# Designing a minibinder for an SRPBCC family protein

Our target was an SRPBCC family protein from Nitriliruptor sp.

Target sequence: MPTVSSSIEIAAPEEPVWDLESDPRRYPEWVVATDRMLDVPSDALRHGATYREYGGVAPFKSESEWLVTVFEPHRRQVHLGDDGTVELELTIEIEPIDGGSRLTHTLEARPRGLLGALLRLMWPLIVSRRLQRSNDQTVANAKRLVESGST

Starting binder: GEKKEELEDIIENILIVLIMEAFLRIVHDKMVDKLLSRLGGKDGGDEELQEYIELMESEKSKIDKMKESLNEDIEKYDQQ

Folding the sequences together gives this model.
Amino acid sequence: MPTVSSSIEIAAPEEPVWDLESDPRRYPEWVVATDRMLDVPSDALRHGATYREYGGVAPFKSESEWLVTVFEPHRRQVHLGDDGTVELELTIEIEPIDGGSRLTHTLEARPRGLLGALLRLMWPLIVSRRLQRSNDQTVANAKRLVESGST
Amino acid sequence: GEKKEELEDIIENILIVLIMEAFLRIVHDKMVDKLLSRLGGKDGGDEELQEYIELMESEKSKIDKMKESLNEDIEKYDQQ
């Protein structure tokens, strides 16, 4: 299955990292693949929460629906997304380390249908590179926000 | 530099969308031919054909949205 993963060390405890990850209203500020929220809960995320956003990696922009299926405070979240062409599984993991935390975003893509089949053929050369860059920049943005105290 | 890399990405994205649109058109033509030959033009064919039309309209709508996003990127690049 197509998968990208990005990790970064953040000079902060797990809690501010977790708080940033759990607030979808702020996703457009730092998640490269989130251009804007369409439907967002008024509260922080919890197990079973849903949200809708517009985004993606150019040129593959779309509206997507997301469901939080795992929510282990300060450690791990899993979000399942679907835009009608690609099912997405985003795993967010936070691990304590000496001097801070390690944040990992792992994104698995499950393309389906006619356009999904074409995306799967294009994965090795184009799509994976685009997703990896987006994912790398996203965790770097999270580090910047948390370390600046903007959480 | 950075502006050159941005232009290269935009050009590549245009090509990607054109390839996807061409692929969808080829699949559409082949599937319509198959459906018409299977159904023989008699009773019961309208529902299957309608389901197929709705599927293809949905796929085309996704391509149209990608084109809109590309136009926005081109406009931003031109305004730099």

Every structure here was modeled and every binding outcome predicted from those models, with nothing measured.

## 1. Leucine 70 to serine

With leucine 70 changed to serine, the target was predicted to be held equally tightly. Leu70, on the binder's second helix, had no consistent partner, and serine only grazed the target's Pro59. Elsewhere, new packing came with lost salt bridges, and we kept the starting design as the running best.

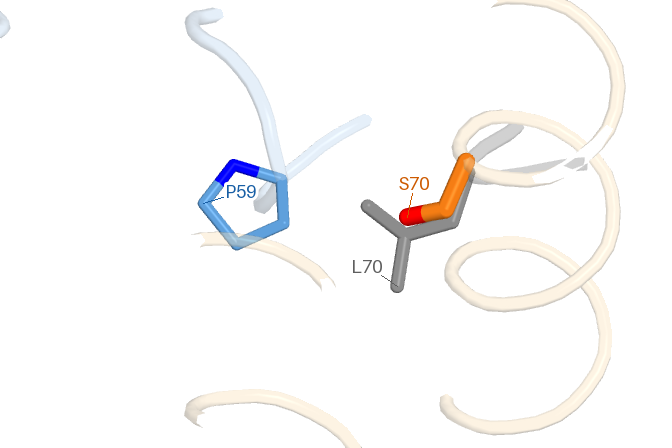
Leucine 70 to serine beside the target's Pro59, with the old side chain gray, the new one orange and target residues blue. Dashes in these pictures mark polar contacts in a single prediction; the text goes by what most predictions agree on, which may be fewer bonds.

## 2. Methionine 56 to glutamine

In terms of predicted binding, methionine 56 to glutamine was neither a gain nor a loss. Both side chains merely brushed the target's Leu114, so turning polar here presumably cost little.

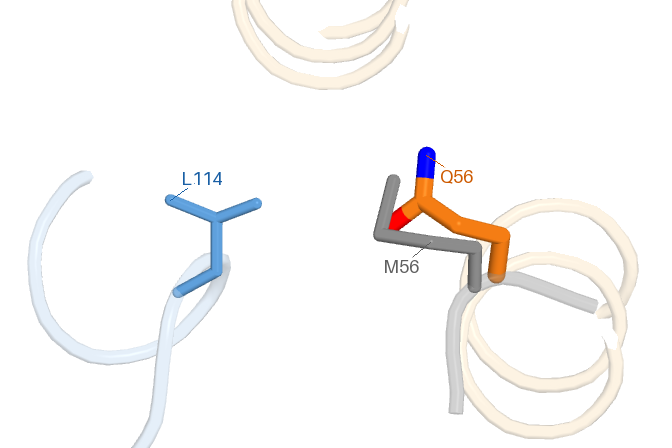
Methionine 56 to glutamine near the target's Leu114.

## 3. Isoleucine 16 to tryptophan

In the models, isoleucine 16 to tryptophan appeared to compromise binding. Ile16, on the binder's first helix, had nestled among the target's Pro59, Phe60, Met122 and Ile126. The mutant could not be placed reliably, so we had no new contacts to read, but the large double ring probably overfilled that space.

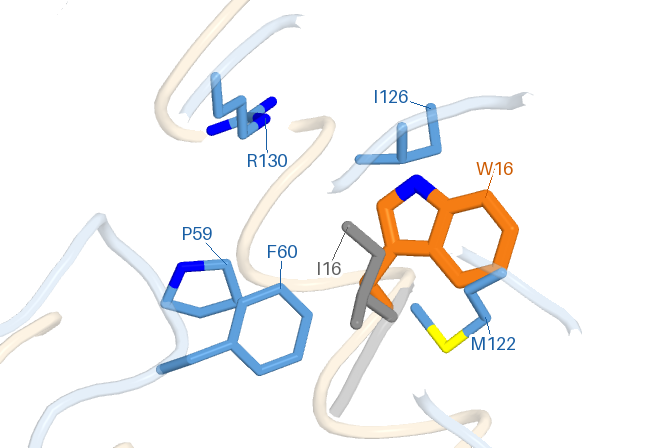
Isoleucine 16 to tryptophan among the target's Pro59, Phe60, Met122, Ile126 and Arg130.

## 4. Aspartate 46 to glutamate

Had we adopted aspartate 46 to glutamate, the predicted grip would have stayed about the same. Neither acid engaged the target from this spot on the second helix. The binder's salt bridges from Asp9 and Glu12 to the target's Arg133 and Arg129 disappeared, as in the first mutant, hinting that they were dispensable.

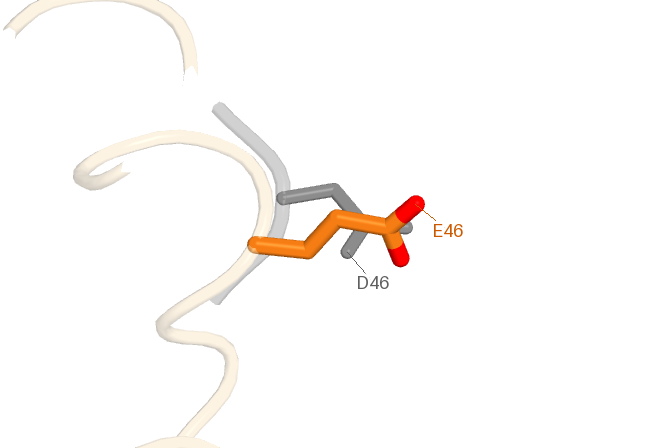
Aspartate 46 to glutamate, with the old binder laid onto the new pose and no target residue close enough to draw.

## 5. Phenylalanine 23 to histidine

For predicted binding, phenylalanine 23 to histidine was a step backward from the running best. Phe23, on the first helix, had rested against the target's Leu118, and with histidine the binding arrangement became uncertain. A polar ring was likely a poor partner for leucine.

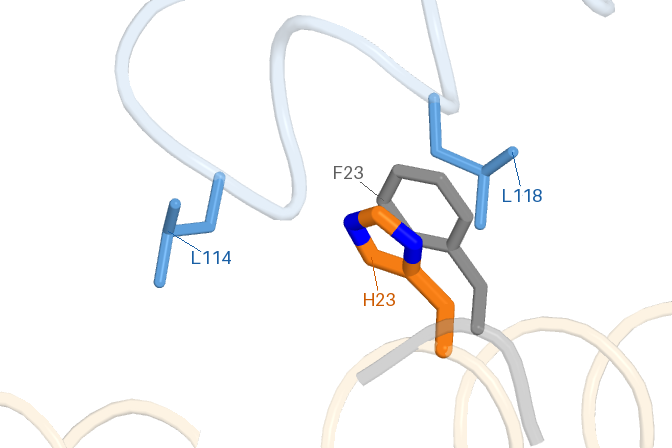
Phenylalanine 23 to histidine beside the target's Leu114 and Leu118.

## 6. Methionine 20 to lysine

Methionine 20 to lysine appeared to weaken modeled binding. Met20 had reached from the first helix into the target's Phe60, Leu115, Leu118 and Leu119. Lysine gave no trustworthy complex, plausibly because burying a charge among such oily groups is costly.

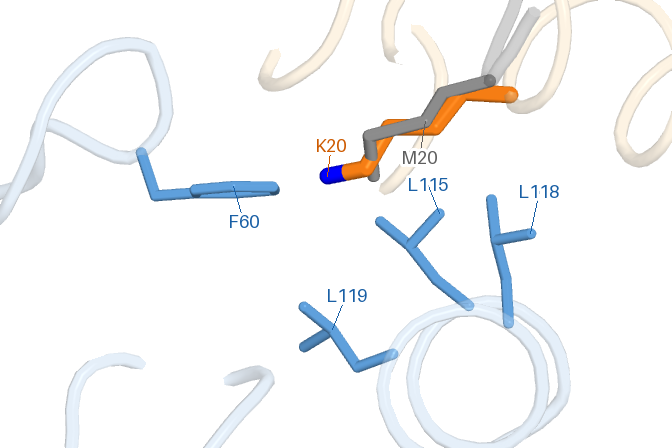
Methionine 20 to lysine among the target's Phe60, Leu115, Leu118 and Leu119.

## 7. Isoleucine 16 to tyrosine

With isoleucine 16 changed to tyrosine, the target was expected to be held more weakly. As with tryptophan, no dependable pose emerged. Both results suggested that the space between the target's Pro59–Phe60 loop and its helical Met122 and Ile126 suited a compact side chain better than a bulky aromatic.

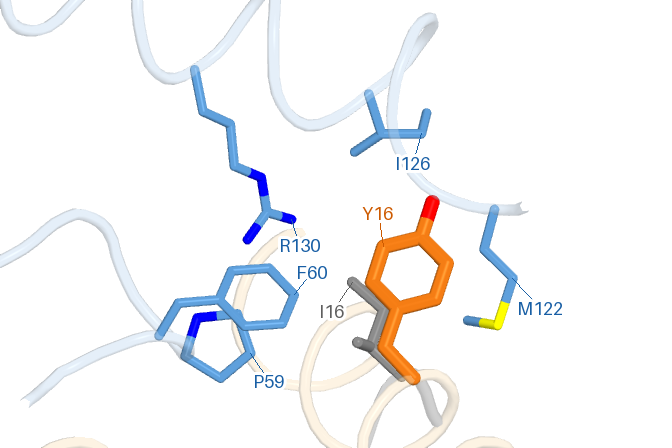
Isoleucine 16 to tyrosine among the target's Pro59, Phe60, Met122, Ile126 and Arg130.

## 8. Glutamate 12 to methionine

In computed binding, glutamate 12 to methionine came out level with the running best. Glu12, on the first helix, had formed salt bridges with the target's Arg129 and Arg130, whereas methionine only skimmed Arg130. Exposed charge pairs often contribute little, since water competes for both partners.

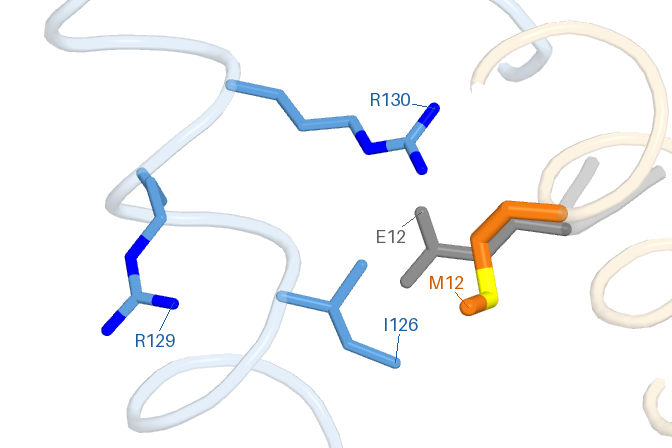
Glutamate 12 to methionine near the target's Ile126, Arg129 and Arg130.

## 9. Isoleucine 53 to tyrosine

The models suggested that isoleucine 53 to tyrosine was neutral. Neither residue made lasting contact from this part of the second helix, so the added ring apparently had nothing to grip.

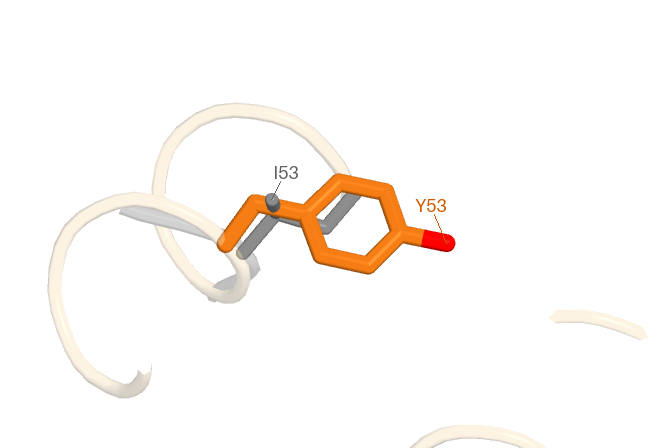
Isoleucine 53 to tyrosine, with no target residue close enough to draw.

## 10. Aspartate 9 to tryptophan

Once aspartate 9 became tryptophan, the target was predicted to be held more tightly. This first-helix position traded a salt bridge with the target's Arg133 for packing against Arg130. Why might that help? A broad aromatic face can cover an arginine's carbon chain and interact favorably with its charge.

Farther along, the binder's Leu24 picked up the target's Leu114 and Leu115, while some other contacts lapsed, so the benefit may not have been purely local. This mutant became the running best.

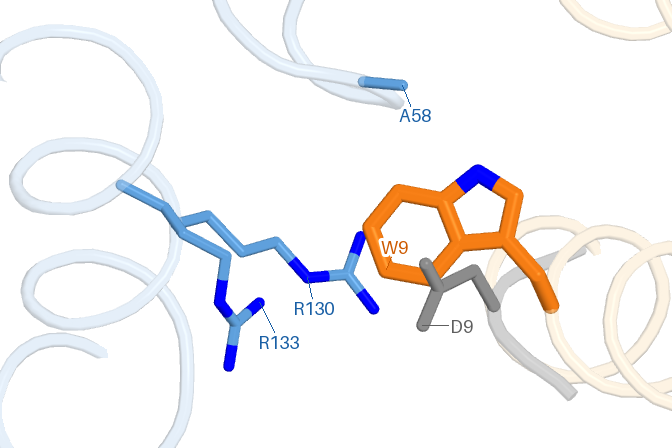
Aspartate 9 to tryptophan near the target's Ala58, Arg130 and Arg133.

## 11. Serine 69 to methionine

In terms of predicted binding, serine 69 to methionine was a setback. Both residues lay against the target's Lys61 from the second helix, but the mutant lost a contact between the binder's Lys65 and the target's Glu63. The longer side chain may have crowded this edge, though the contacts did not settle the cause.

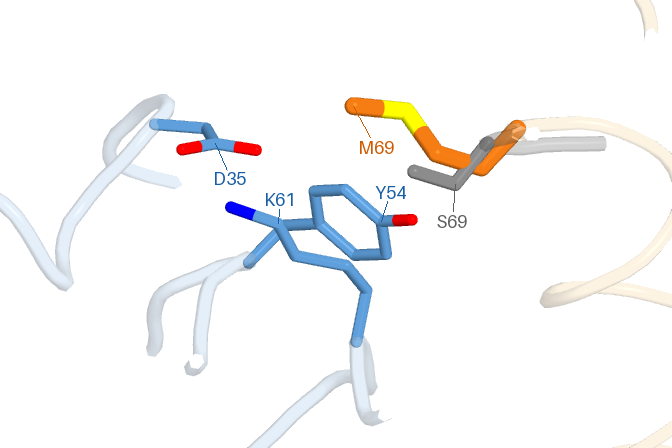
Serine 69 to methionine near the target's Asp35, Tyr54 and Lys61.

## 12. Phenylalanine 23 to isoleucine

In the models, phenylalanine 23 to isoleucine appeared to boost binding. Isoleucine kept the contact with the target's Leu118, and the binder's Glu59 gained hydrogen bonds to the backbone of the target's Leu114 and Leu115, although a couple of other contacts were lost.

Recall the histidine here. Together, these mutants suggested that the position needed a hydrophobic group, and that a smaller one let the helices settle better. We carried Ile23 forward with Trp9.

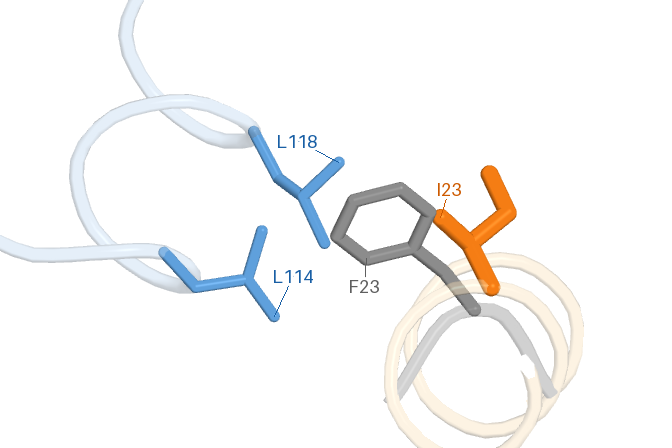
Phenylalanine 23 to isoleucine beside the target's Leu114 and Leu118.

## 13. Glutamate 8 to alanine

Had we taken glutamate 8 to alanine, the expected hold on the target would have been much the same. Although next door to the binder's Trp9, this position had no regular partner before or after.

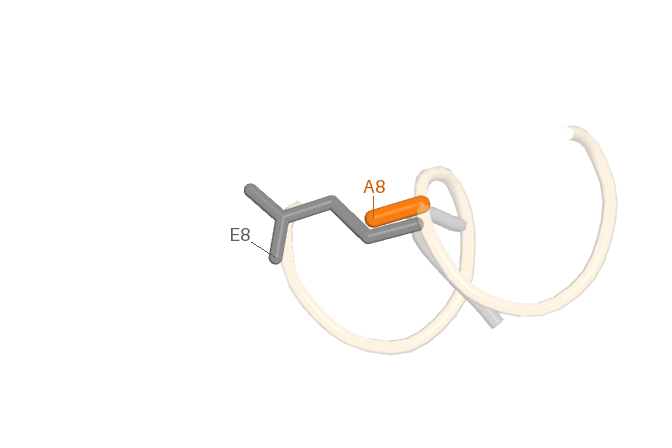
Glutamate 8 to alanine, with no target residue close enough to draw.

## 14. Glutamate 12 to alanine

For predicted binding, glutamate 12 to alanine was neither better nor worse than the running best. Alanine gave up the remaining salt bridge, to the target's Arg130, and made no contact in its place. Like methionine earlier, it implied that this charge mattered little.

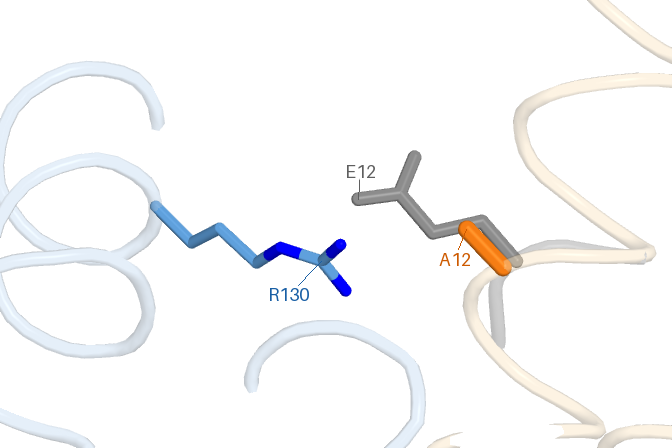
Glutamate 12 to alanine near the target's Arg130.

## 15. Lysine 65 to isoleucine

Lysine 65 to isoleucine appeared to strengthen modeled binding. In the running best, this second-helix lysine had formed a salt bridge with the target's Glu63, while isoleucine only lightly touched the target's Tyr54, Lys61 and Ser62. A compact nonpolar group may have been easier to shield from water there, but such faint contacts did not really explain the gain. Ile65 joined the running best.

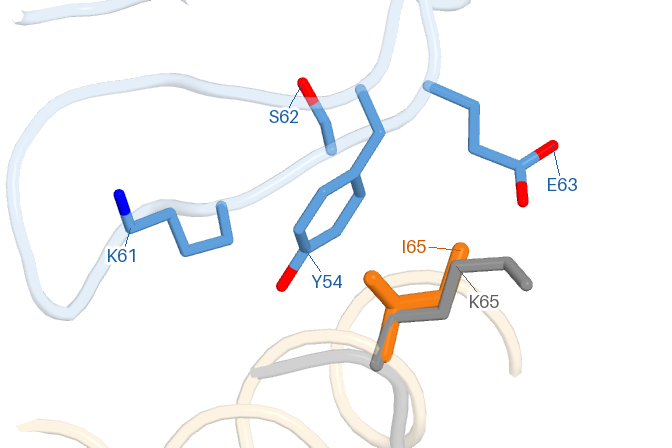
Lysine 65 to isoleucine near the target's Tyr54, Lys61, Ser62 and Glu63.

## 16. Methionine 20 to valine

With methionine 20 changed to valine, the target was predicted to be held just as tightly. By now Met20 lay against the target's Phe60 and Met122; valine kept Met122 and exchanged Phe60 for Leu118. Set beside lysine, this suggested that nonpolar character mattered more than length. We kept methionine.

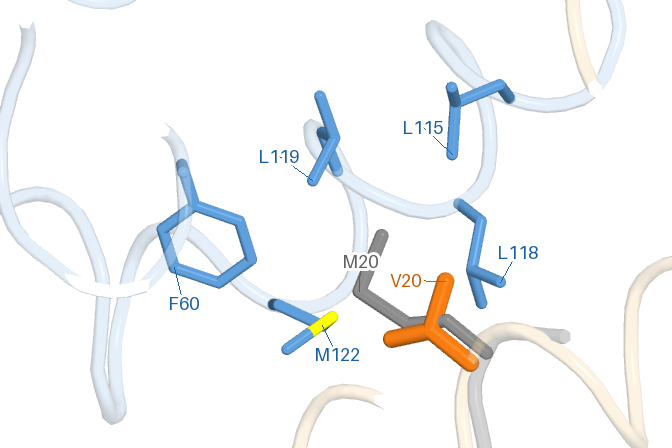
Methionine 20 to valine among the target's Phe60, Leu115, Leu118, Leu119 and Met122.

## 17. Histidine 28 to methionine

In computed binding, histidine 28 to methionine was neither an advance nor a retreat. Both barely reached the target's Leu114 from the first helix. The binder's Glu59 lost its hold on that leucine while its Met20 gained the target's Leu118, perhaps an even trade.

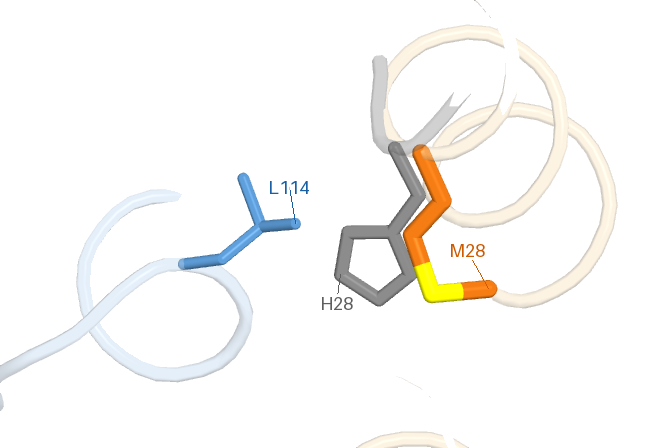
Histidine 28 to methionine near the target's Leu114.

## 18. Methionine 31 to valine

Per the models, methionine 31 to valine appeared neutral. The shorter side chain let go of the target's Leu114, while the binder's Met20 again picked up the target's Leu118. This contact far along the first helix seemed expendable, and the running best stood.

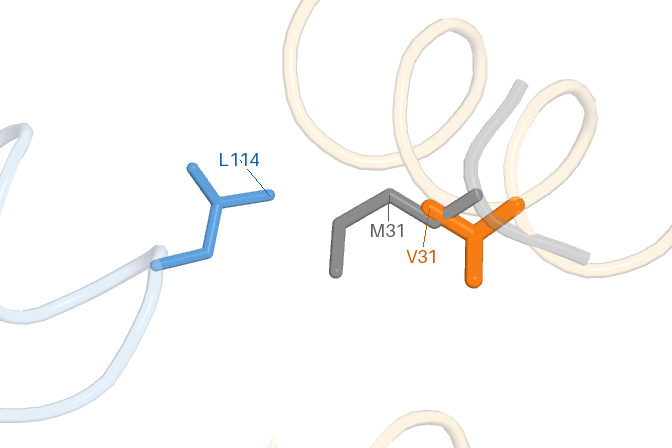
Methionine 31 to valine near the target's Leu114.

## What the predictions favored

The best design overall combined aspartate 9 to tryptophan, phenylalanine 23 to isoleucine and lysine 65 to isoleucine. It was predicted to bind far better than the starting design, with a confidently modeled interface.

Final binder: GEKKEELEWIIENILIVLIMEAILRIVHDKMVDKLLSRLGGKDGGDEELQEYIELMESEKSKIDIMKESLNEDIEKYDQQ

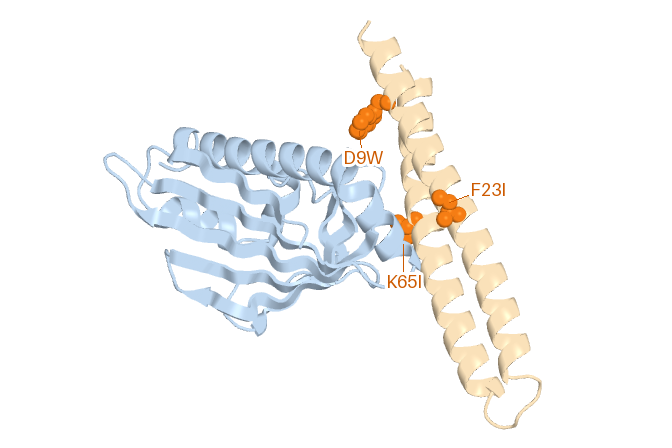
The whole final complex, with the target pale blue, the binder pale orange and the side chains that differ from the start as orange spheres.

So what did this target want? Above all, the predictions favored a nonpolar stripe along the binder's first helix: compact Ile16 against the target's Pro59, Phe60 and Ile126, methionine or valine at 20 against its Met122, and isoleucine at 23 against its Leu118. Beyond that stripe, they favored tryptophan at 9 on the target's Arg130 and, on the second helix, isoleucine at 65 and small serine at 69.

Other contacts were never varied directly. The binder's Asn13 hydrogen-bonded to the target's Arg130, and its Val17, Leu24, Val27, Lys62 and Met66 added packing around the target's Pro59, Phe60, Leu114 and Leu115. The binder's Glu59 hydrogen-bonded to the backbone of those two leucines.

The predictions argued against bulky aromatics at binder position 16, lysine at 20, histidine at 23 and methionine at 69. Salt bridges from positions 9, 12 and 65 could all be given up without predicted loss, so the models favored well-fitted hydrophobic packing over exposed charge pairs.